A binder for this site on Trafficking protein particle complex subunit 2-like protein, from Panagrolaimidae, has to cover hydrophobic surface without stranding the polar groups around it. A target helix presents alanine, isoleucine and cysteine, and the following loop adds proline and phenylalanine. Beside them lie charged side chains, amides and backbone groups that need either water or a hydrogen-bond partner.

The target sequence: MLLCISILAADQPPLYFRCIPCDASRENDLRLFVYSSLDVFDEKATSSRPDQELFLGSLFLNNKFKSYGYLTNTQIKFLAVIDATNPTLKEQDLRALFKKVHQGYSAAICNPFYELGTPIQSRALNALVDNRVD

The starting design, a 78-residue helical minibinder: SLLRTYDVEKKLLDDGIKDLKKEAKGKSKSTRKALDRYSKRADKQPKILKKDVAVFEEPAEIVELFYNMYNNLASIVN

Predicted complex (target, then binder):
Amino acid sequence: MLLCISILAADQPPLYFRCIPCDASRENDLRLFVYSSLDVFDEKATSSRPDQELFLGSLFLNNKFKSYGYLTNTQIKFLAVIDATNPTLKEQDLRALFKKVHQGYSAAICNPFYELGTPIQSRALNALVDNRVD
Amino acid sequence: SLLRTYDVEKKLLDDGIKDLKKEAKGKSKSTRKALDRYSKRADKQPKILKKDVAVFEEPAEIVELFYNMYNNLASIVN
């Protein structure tokens, strides 16, 4: 089950963070887990990968959460966190999700009213978390 | 190809922005300043998209992005 999506540039804080409805304690845990995953992100990003694939695969796992990573050619990091105790999503599903996240990110940054480096406000991205649209 | 579509749409946007700036010369100072500010973003931000144009499945998605960008800028003037 998807718990949250985050988009990060090198100079944190996150450009985007959205989780499913949960209390403040769990949201804070998810934010911390995203930051913990970033160290692995750098390690995976420096590895050689065939076919210039942007999907990095799984990054970090604890007893509650599992993260997956995706790195754009412009060095923007996407993270998706799933429930490690209820794993309904397969890696193929995560690949498809990240492609949709990338498309939504691209639409958001092409809005001339959007200022680069600020938090992203996007209904298309929100929908990917809220209703897991294709 | 997706890259060729991007190049065409970027040129159309650039030409459209030039036309909007001409139209804005008859408008208020705040309108002209707003158009100048936001058109600079429309020049810079699509270049970021070019590096990942392969993420799109259809050329129509690229066309829609640039069309929406132009319409947003036009709303400043009109």

The binder meets the site with helices 2 and 3 and the loop between them. All structures and effects on binding here are computational predictions, not measurements. Each mutant is made from the running best and compared with it.

## Mutant 1: L65K

L65K, placed in the running best, shifts predicted binding very unfavorably. On binder helix 3, L65 rests against target A107. Lysine keeps that contact, while binder V55 loses its packing against target Q103. The likely cost is holding a charge against a methyl group that cannot compensate for lost water.

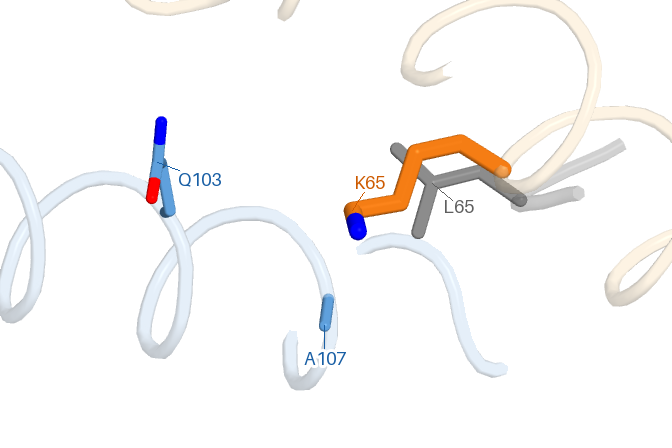
L65K near target Q103 and A107, with the old side chain gray, the new one orange and target residues blue. Only one of the repeated predictions is pictured each time, with dashes for its possible hydrogen bonds; the text counts only contacts that most of the models share.

## Mutant 2: Y38W

Our model estimates that Y38W greatly diminishes binding. Binder Y38, on helix 2, lies against target P112 and F113, but the tryptophan variant cannot be placed with confidence. The larger ring may not fit beside this loop.

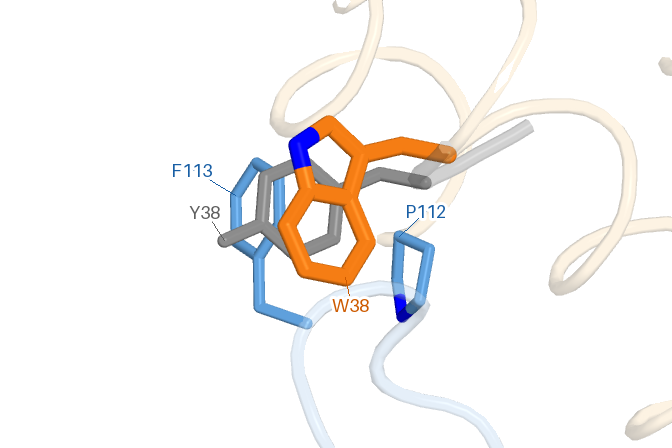
Y38W with target P112 and F113.

## Mutant 3: K44L

The K44L variant probably binds about equally well. Binder K44, on helix 2, only grazes target L116, and leucine finds no lasting contact, so little appears to be lost or gained. The lysine stays.

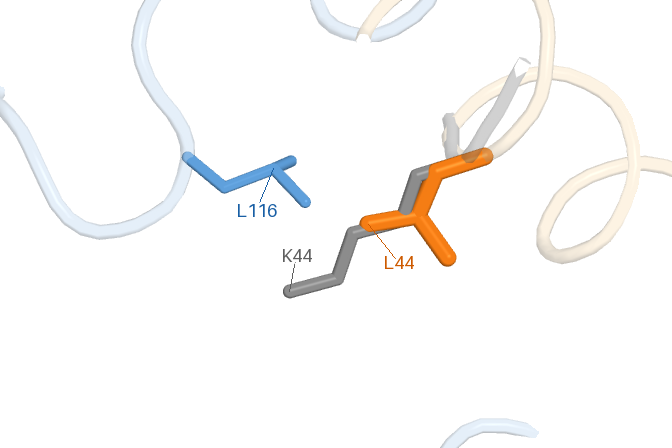
K44L with target L116.

## Mutant 4: M69R

Placed in the running best, M69R shifts computed binding unfavorably. Binder M69, on helix 3, covers target C110 and P112. Arginine keeps both contacts and adds a hydrogen bond to the C110 backbone, but binder Y38 and R41 both lose contact with target P112. The new bond seems not to repay the disturbed packing and the charge on a nonpolar patch.

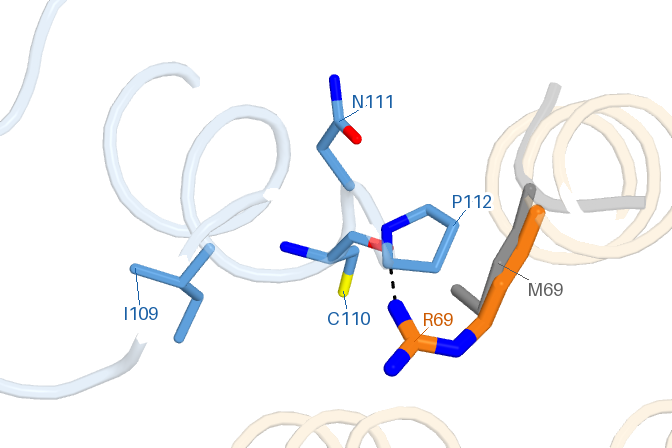
M69R with target I109, C110, N111 and P112.

## Mutant 5: L65F

Our model estimates that L65F diminishes binding. The ring settles against target C110 instead of A107, and binder I48 loses its contacts with target I109 and L116. Hydrophobicity alone is apparently insufficient here, and the extra bulk may unseat the neighboring helix.

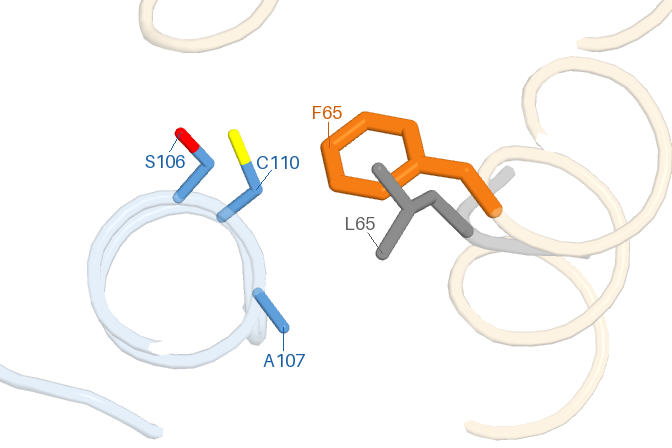
L65F with target S106, A107 and C110.

## Mutant 6: D52Q

The D52Q variant is predicted to bind worse. From helix 2, binder D52 hydrogen-bonds to both the backbone and side chain of target N73 and leans on H102. Glutamine bonds to H102 instead, giving up N73, while binder I48 and K51 come off target T74. The shorter carboxylate looks better matched to this polar loop.

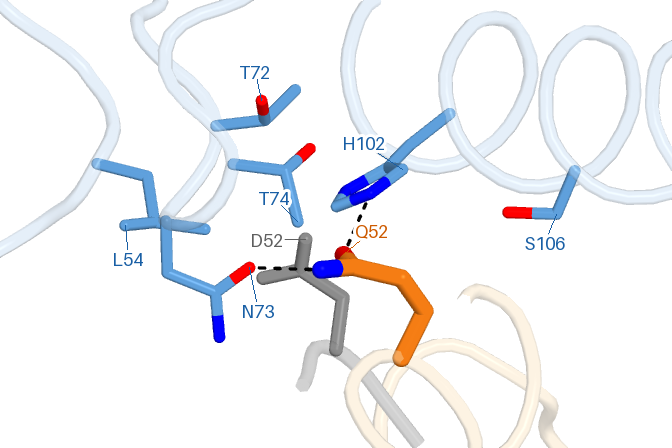
D52Q with target N73, T74 and H102.

## Mutant 7: Y38E

Y38E, in the running best, shifts modelled binding unfavorably. Glutamate still touches target F113 but loses P112, and binder R41 drops its hydrogen bond to the F113 backbone. Taken with the tryptophan result, this suggests that the position suits an aromatic ring of limited size.

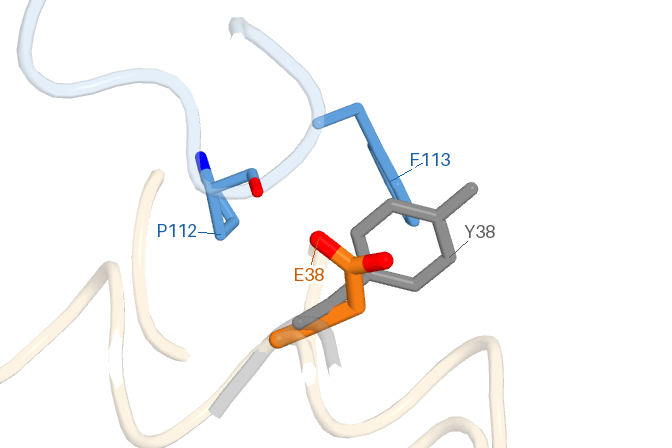
Y38E with target P112 and F113.

## Mutant 8: K51S

Our model estimates that K51S leaves binding essentially unchanged. This helix 2 residue hydrogen-bonds to target N73 through its own backbone, which serine does too. Only the lysine's packing against target T74 disappears, apparently at little cost. The edit is not carried forward.

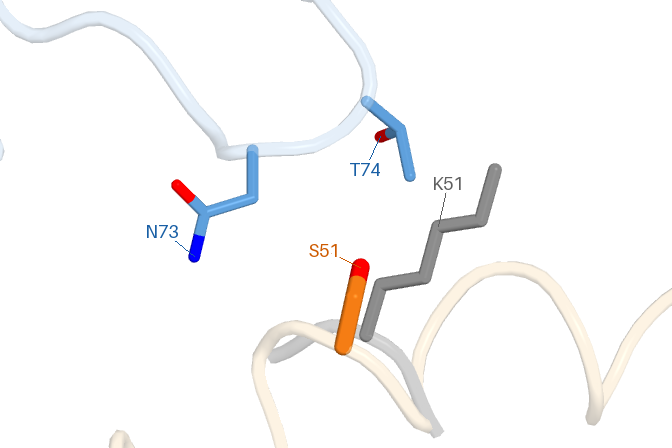
K51S with target N73 and T74.

## Mutant 9: F56E

The F56E variant is expected to bind about equally well. In the binder's loop, F56 lies on target Q103, whereas glutamate contacts target K99 and hydrogen-bonds to it through the binder backbone. Helix 2 adjusts: L49 gains target S106, D52 trades a hydrogen bond to target N73 for packing against T72 and T74, and I48 loses target T74 and I109. These changes may cancel, and F56 stays.

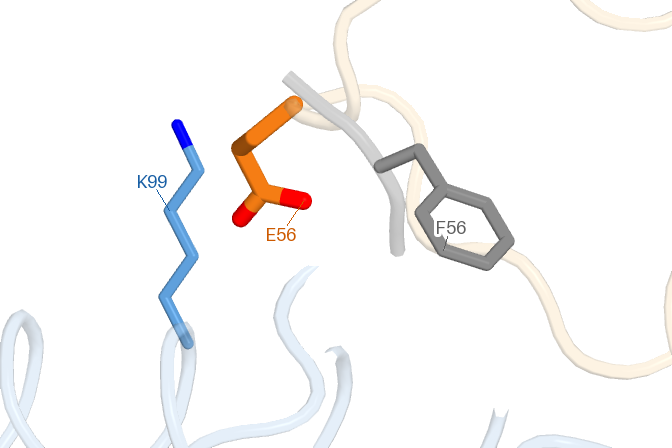
F56E with target K99, the old binder laid onto the new pose.

## Mutant 10: L73D

Introducing L73D shifts predicted binding very unfavorably. Binder L73, on helix 3, sits against target P112, and with aspartate no reliable arrangement of the complex emerges. A proline ring offers a carboxylate no hydrogen-bond donor, so burying the charge there is plausibly expensive.

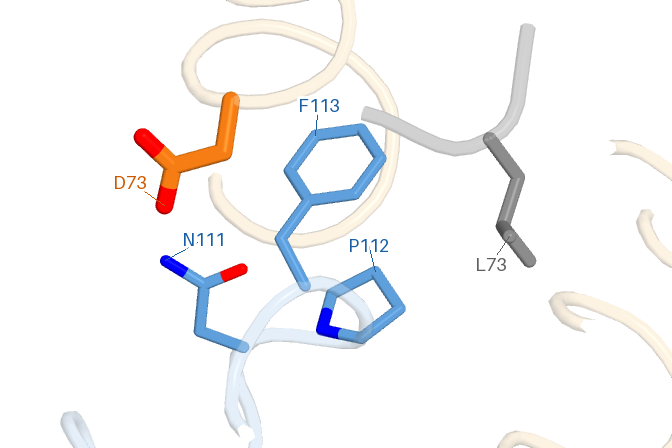
L73D laid onto the earlier design's pose, with target N111, P112 and F113.

## Mutant 11: E9Q

Our model finds no appreciable change in binding with E9Q. The position is on binder helix 1, and neither side chain makes a persistent contact with the target. The starting design remains the running best.

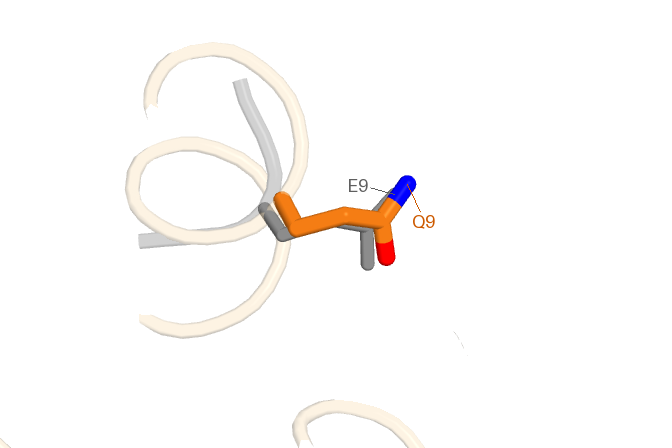
E9Q, with no target residue close enough to be drawn.

## Mutant 12: R41F

The R41F variant is predicted to bind better and becomes the running best. Binder R41, on helix 2, touches target P112 and Y114, hydrogen-bonds to the F113 backbone and forms a salt bridge with E115. Phenylalanine keeps only P112. Binder Y38 also loses P112, and binder Q45 loses its bond to the backbone of target I109.

These losses do not explain the gain. One possibility is that a rigid ring on proline costs less in desolvation and flexibility than a pinned arginine.

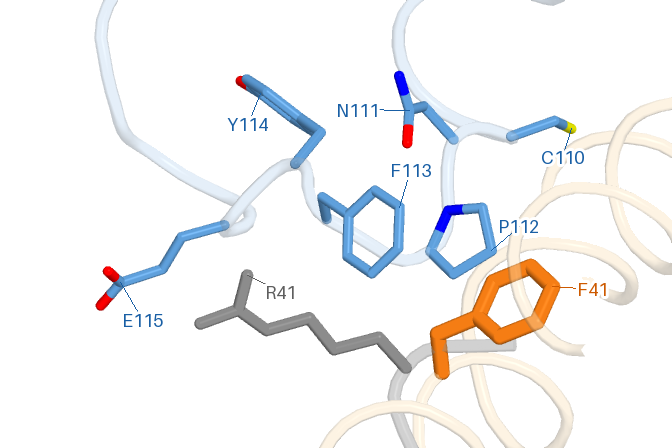
R41F with target P112, F113, Y114 and E115.

## Mutant 13: E57L

E57L, added to the running best, shifts computed binding very unfavorably. Binder E57, in the loop, pairs with the charge of target K99, whereas leucine lies against target Q103. Binder V55 also loses K99, I48 loses target T74, and D52 loses a hydrogen bond to target N73. New bonds from binder D52 to target T74 and binder E61 to target Q103 apparently fail to compensate. The glutamate may help seat this end of the binder.

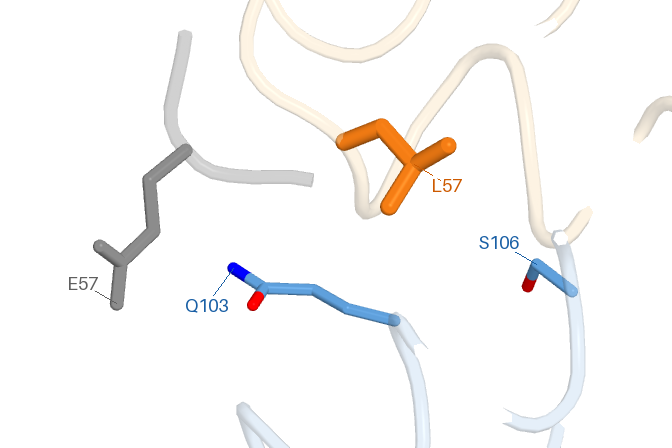
E57L with target Q103 and S106, the old binder laid onto the new pose.

## Mutant 14: Y38W

Our model estimates that Y38W, now alongside binder F41, again greatly diminishes binding. Tyrosine touches only target F113 in this background, yet tryptophan still leaves the complex without a dependable pose. The apparent size limit holds with either neighbor.

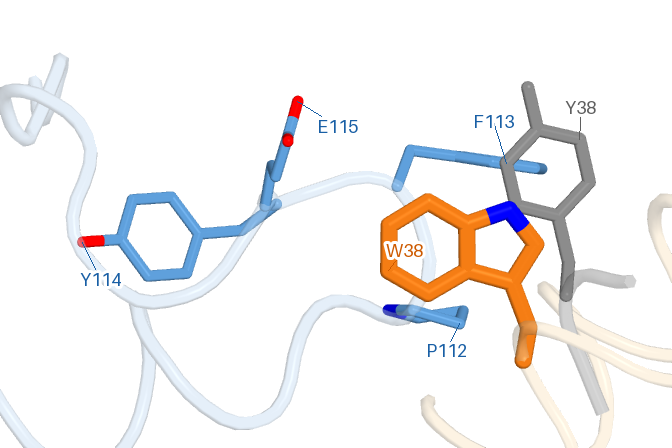
Y38W with target P112, F113, Y114 and E115.

## Mutant 15: D52P

The D52P variant is expected to bind far worse, and its placement on the target is uncertain. Proline cannot reproduce the aspartate's hydrogen bonds to target N73. Lacking a backbone NH, it may also distort helix 2, which could explain why it fares worse than glutamine did.

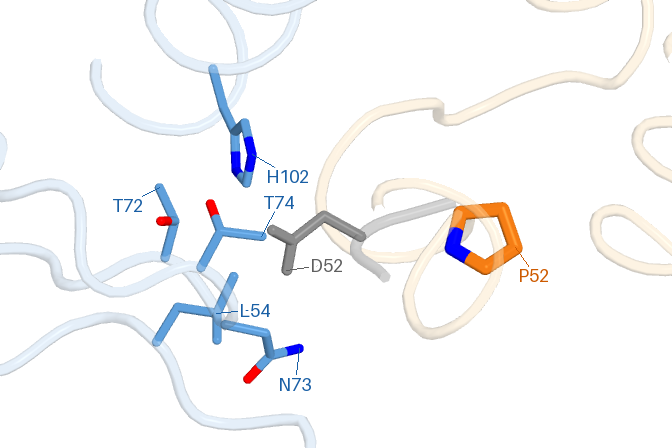
D52P laid onto the earlier design's pose, with target N73, T74 and H102.

## Mutant 16: K44L

K44L, placed in the running best that now carries R41F, shifts predicted binding very unfavorably. Here the lysine packs against target L116, and so does leucine. Binder Q45 even gains contacts with target I109 and C110, and binder M69 with target P112, so the contacts leave the drop unexplained. The same edit was neutral before R41F, a warning that tolerance can depend on the background.

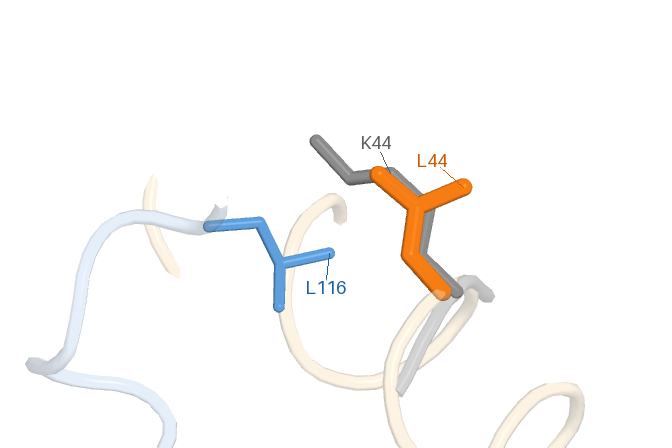
K44L with target L116.

## Mutant 17: L65I

Our model estimates that L65I boosts binding, and it joins R41F in the running best. Isoleucine keeps target A107 and also reaches C110, while binder D52 gains a hydrogen bond to target H102. Branching nearer the backbone seems to fit this patch, without the charge of lysine or the bulk of phenylalanine.

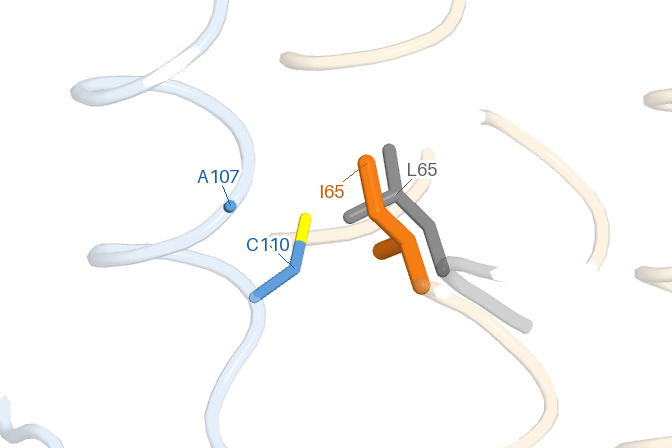
L65I with target A107 and C110.

## Mutant 18: F56K

The F56K variant is predicted to bind far worse. Binder F56 now lies across target Q103 and S106, and the lysine variant yields no trustworthy pose. Since glutamate was tolerated in the starting design, losing the ring may not be the whole cause. Repulsion from target K99 is a plausible contributor.

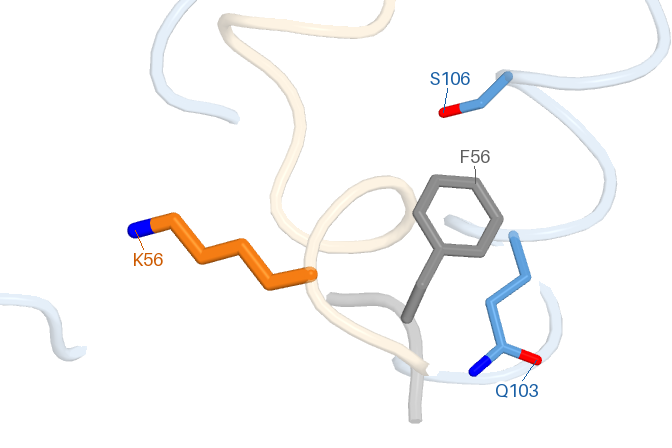
F56K laid onto the earlier design's pose, with target Q103 and S106.

## Mutant 19: E61Q

E61Q, placed in the running best, shifts modelled binding favorably and is kept. On helix 3, binder E61 only brushes target Q103, whereas glutamine hydrogen-bonds to it. Binder L49 gains target S106, although binder E57 loses its salt bridge to target K99. A neutral amide, able to donate as well as accept, is probably a less costly partner to bring out of water.

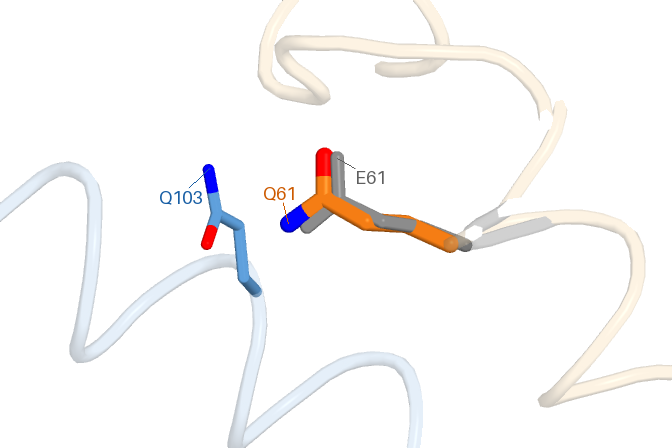
E61Q with target Q103.

## What the target wants

The overall best is R41F+L65I+E61Q, predicted to bind far better than the start, with a confidently modelled interface.

Its sequence: SLLRTYDVEKKLLDDGIKDLKKEAKGKSKSTRKALDRYSKFADKQPKILKKDVAVFEEPAQIVEIFYNMYNNLASIVN

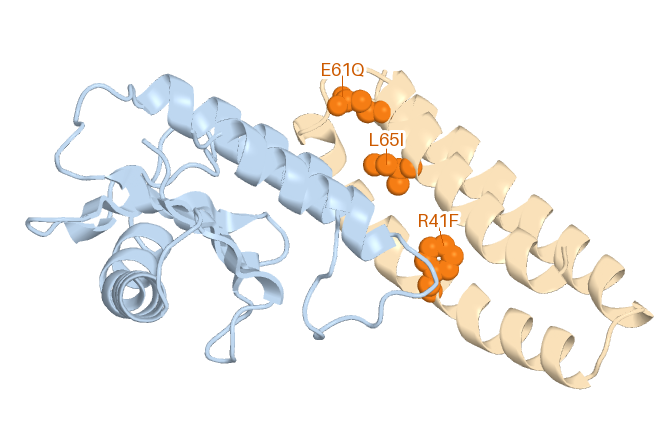
The whole final complex, with the target pale blue, the binder pale orange and the side chains that differ from the start as orange spheres.

The predictions favor uncharged, well-sized side chains over the target's A107, C110, P112 and F113. On the binder that means tyrosine at 38, phenylalanine at 41, isoleucine at 65, methionine at 69 and leucine at 73. Binder Q45, I48, L49, V55, N72 and I76 also line the interface, though their alternatives are untested.

At the polar end, the predictions favor binder D52 against target N73 and H102, binder Q61 against target Q103, and binder E57 beside target K99, even without a salt bridge. Binder position 51 accepts serine and 56 accepts glutamate in the starting design, while K44 is best retained once F41 is present.

They disfavor the charges tried at binder positions 38, 65, 69 and 73, oversized rings at 38 and 65, glutamine or proline at 52, lysine at 56 and leucine at 57. On this surface, fit and the cost of shedding water appear to be better guides than the number of contacts.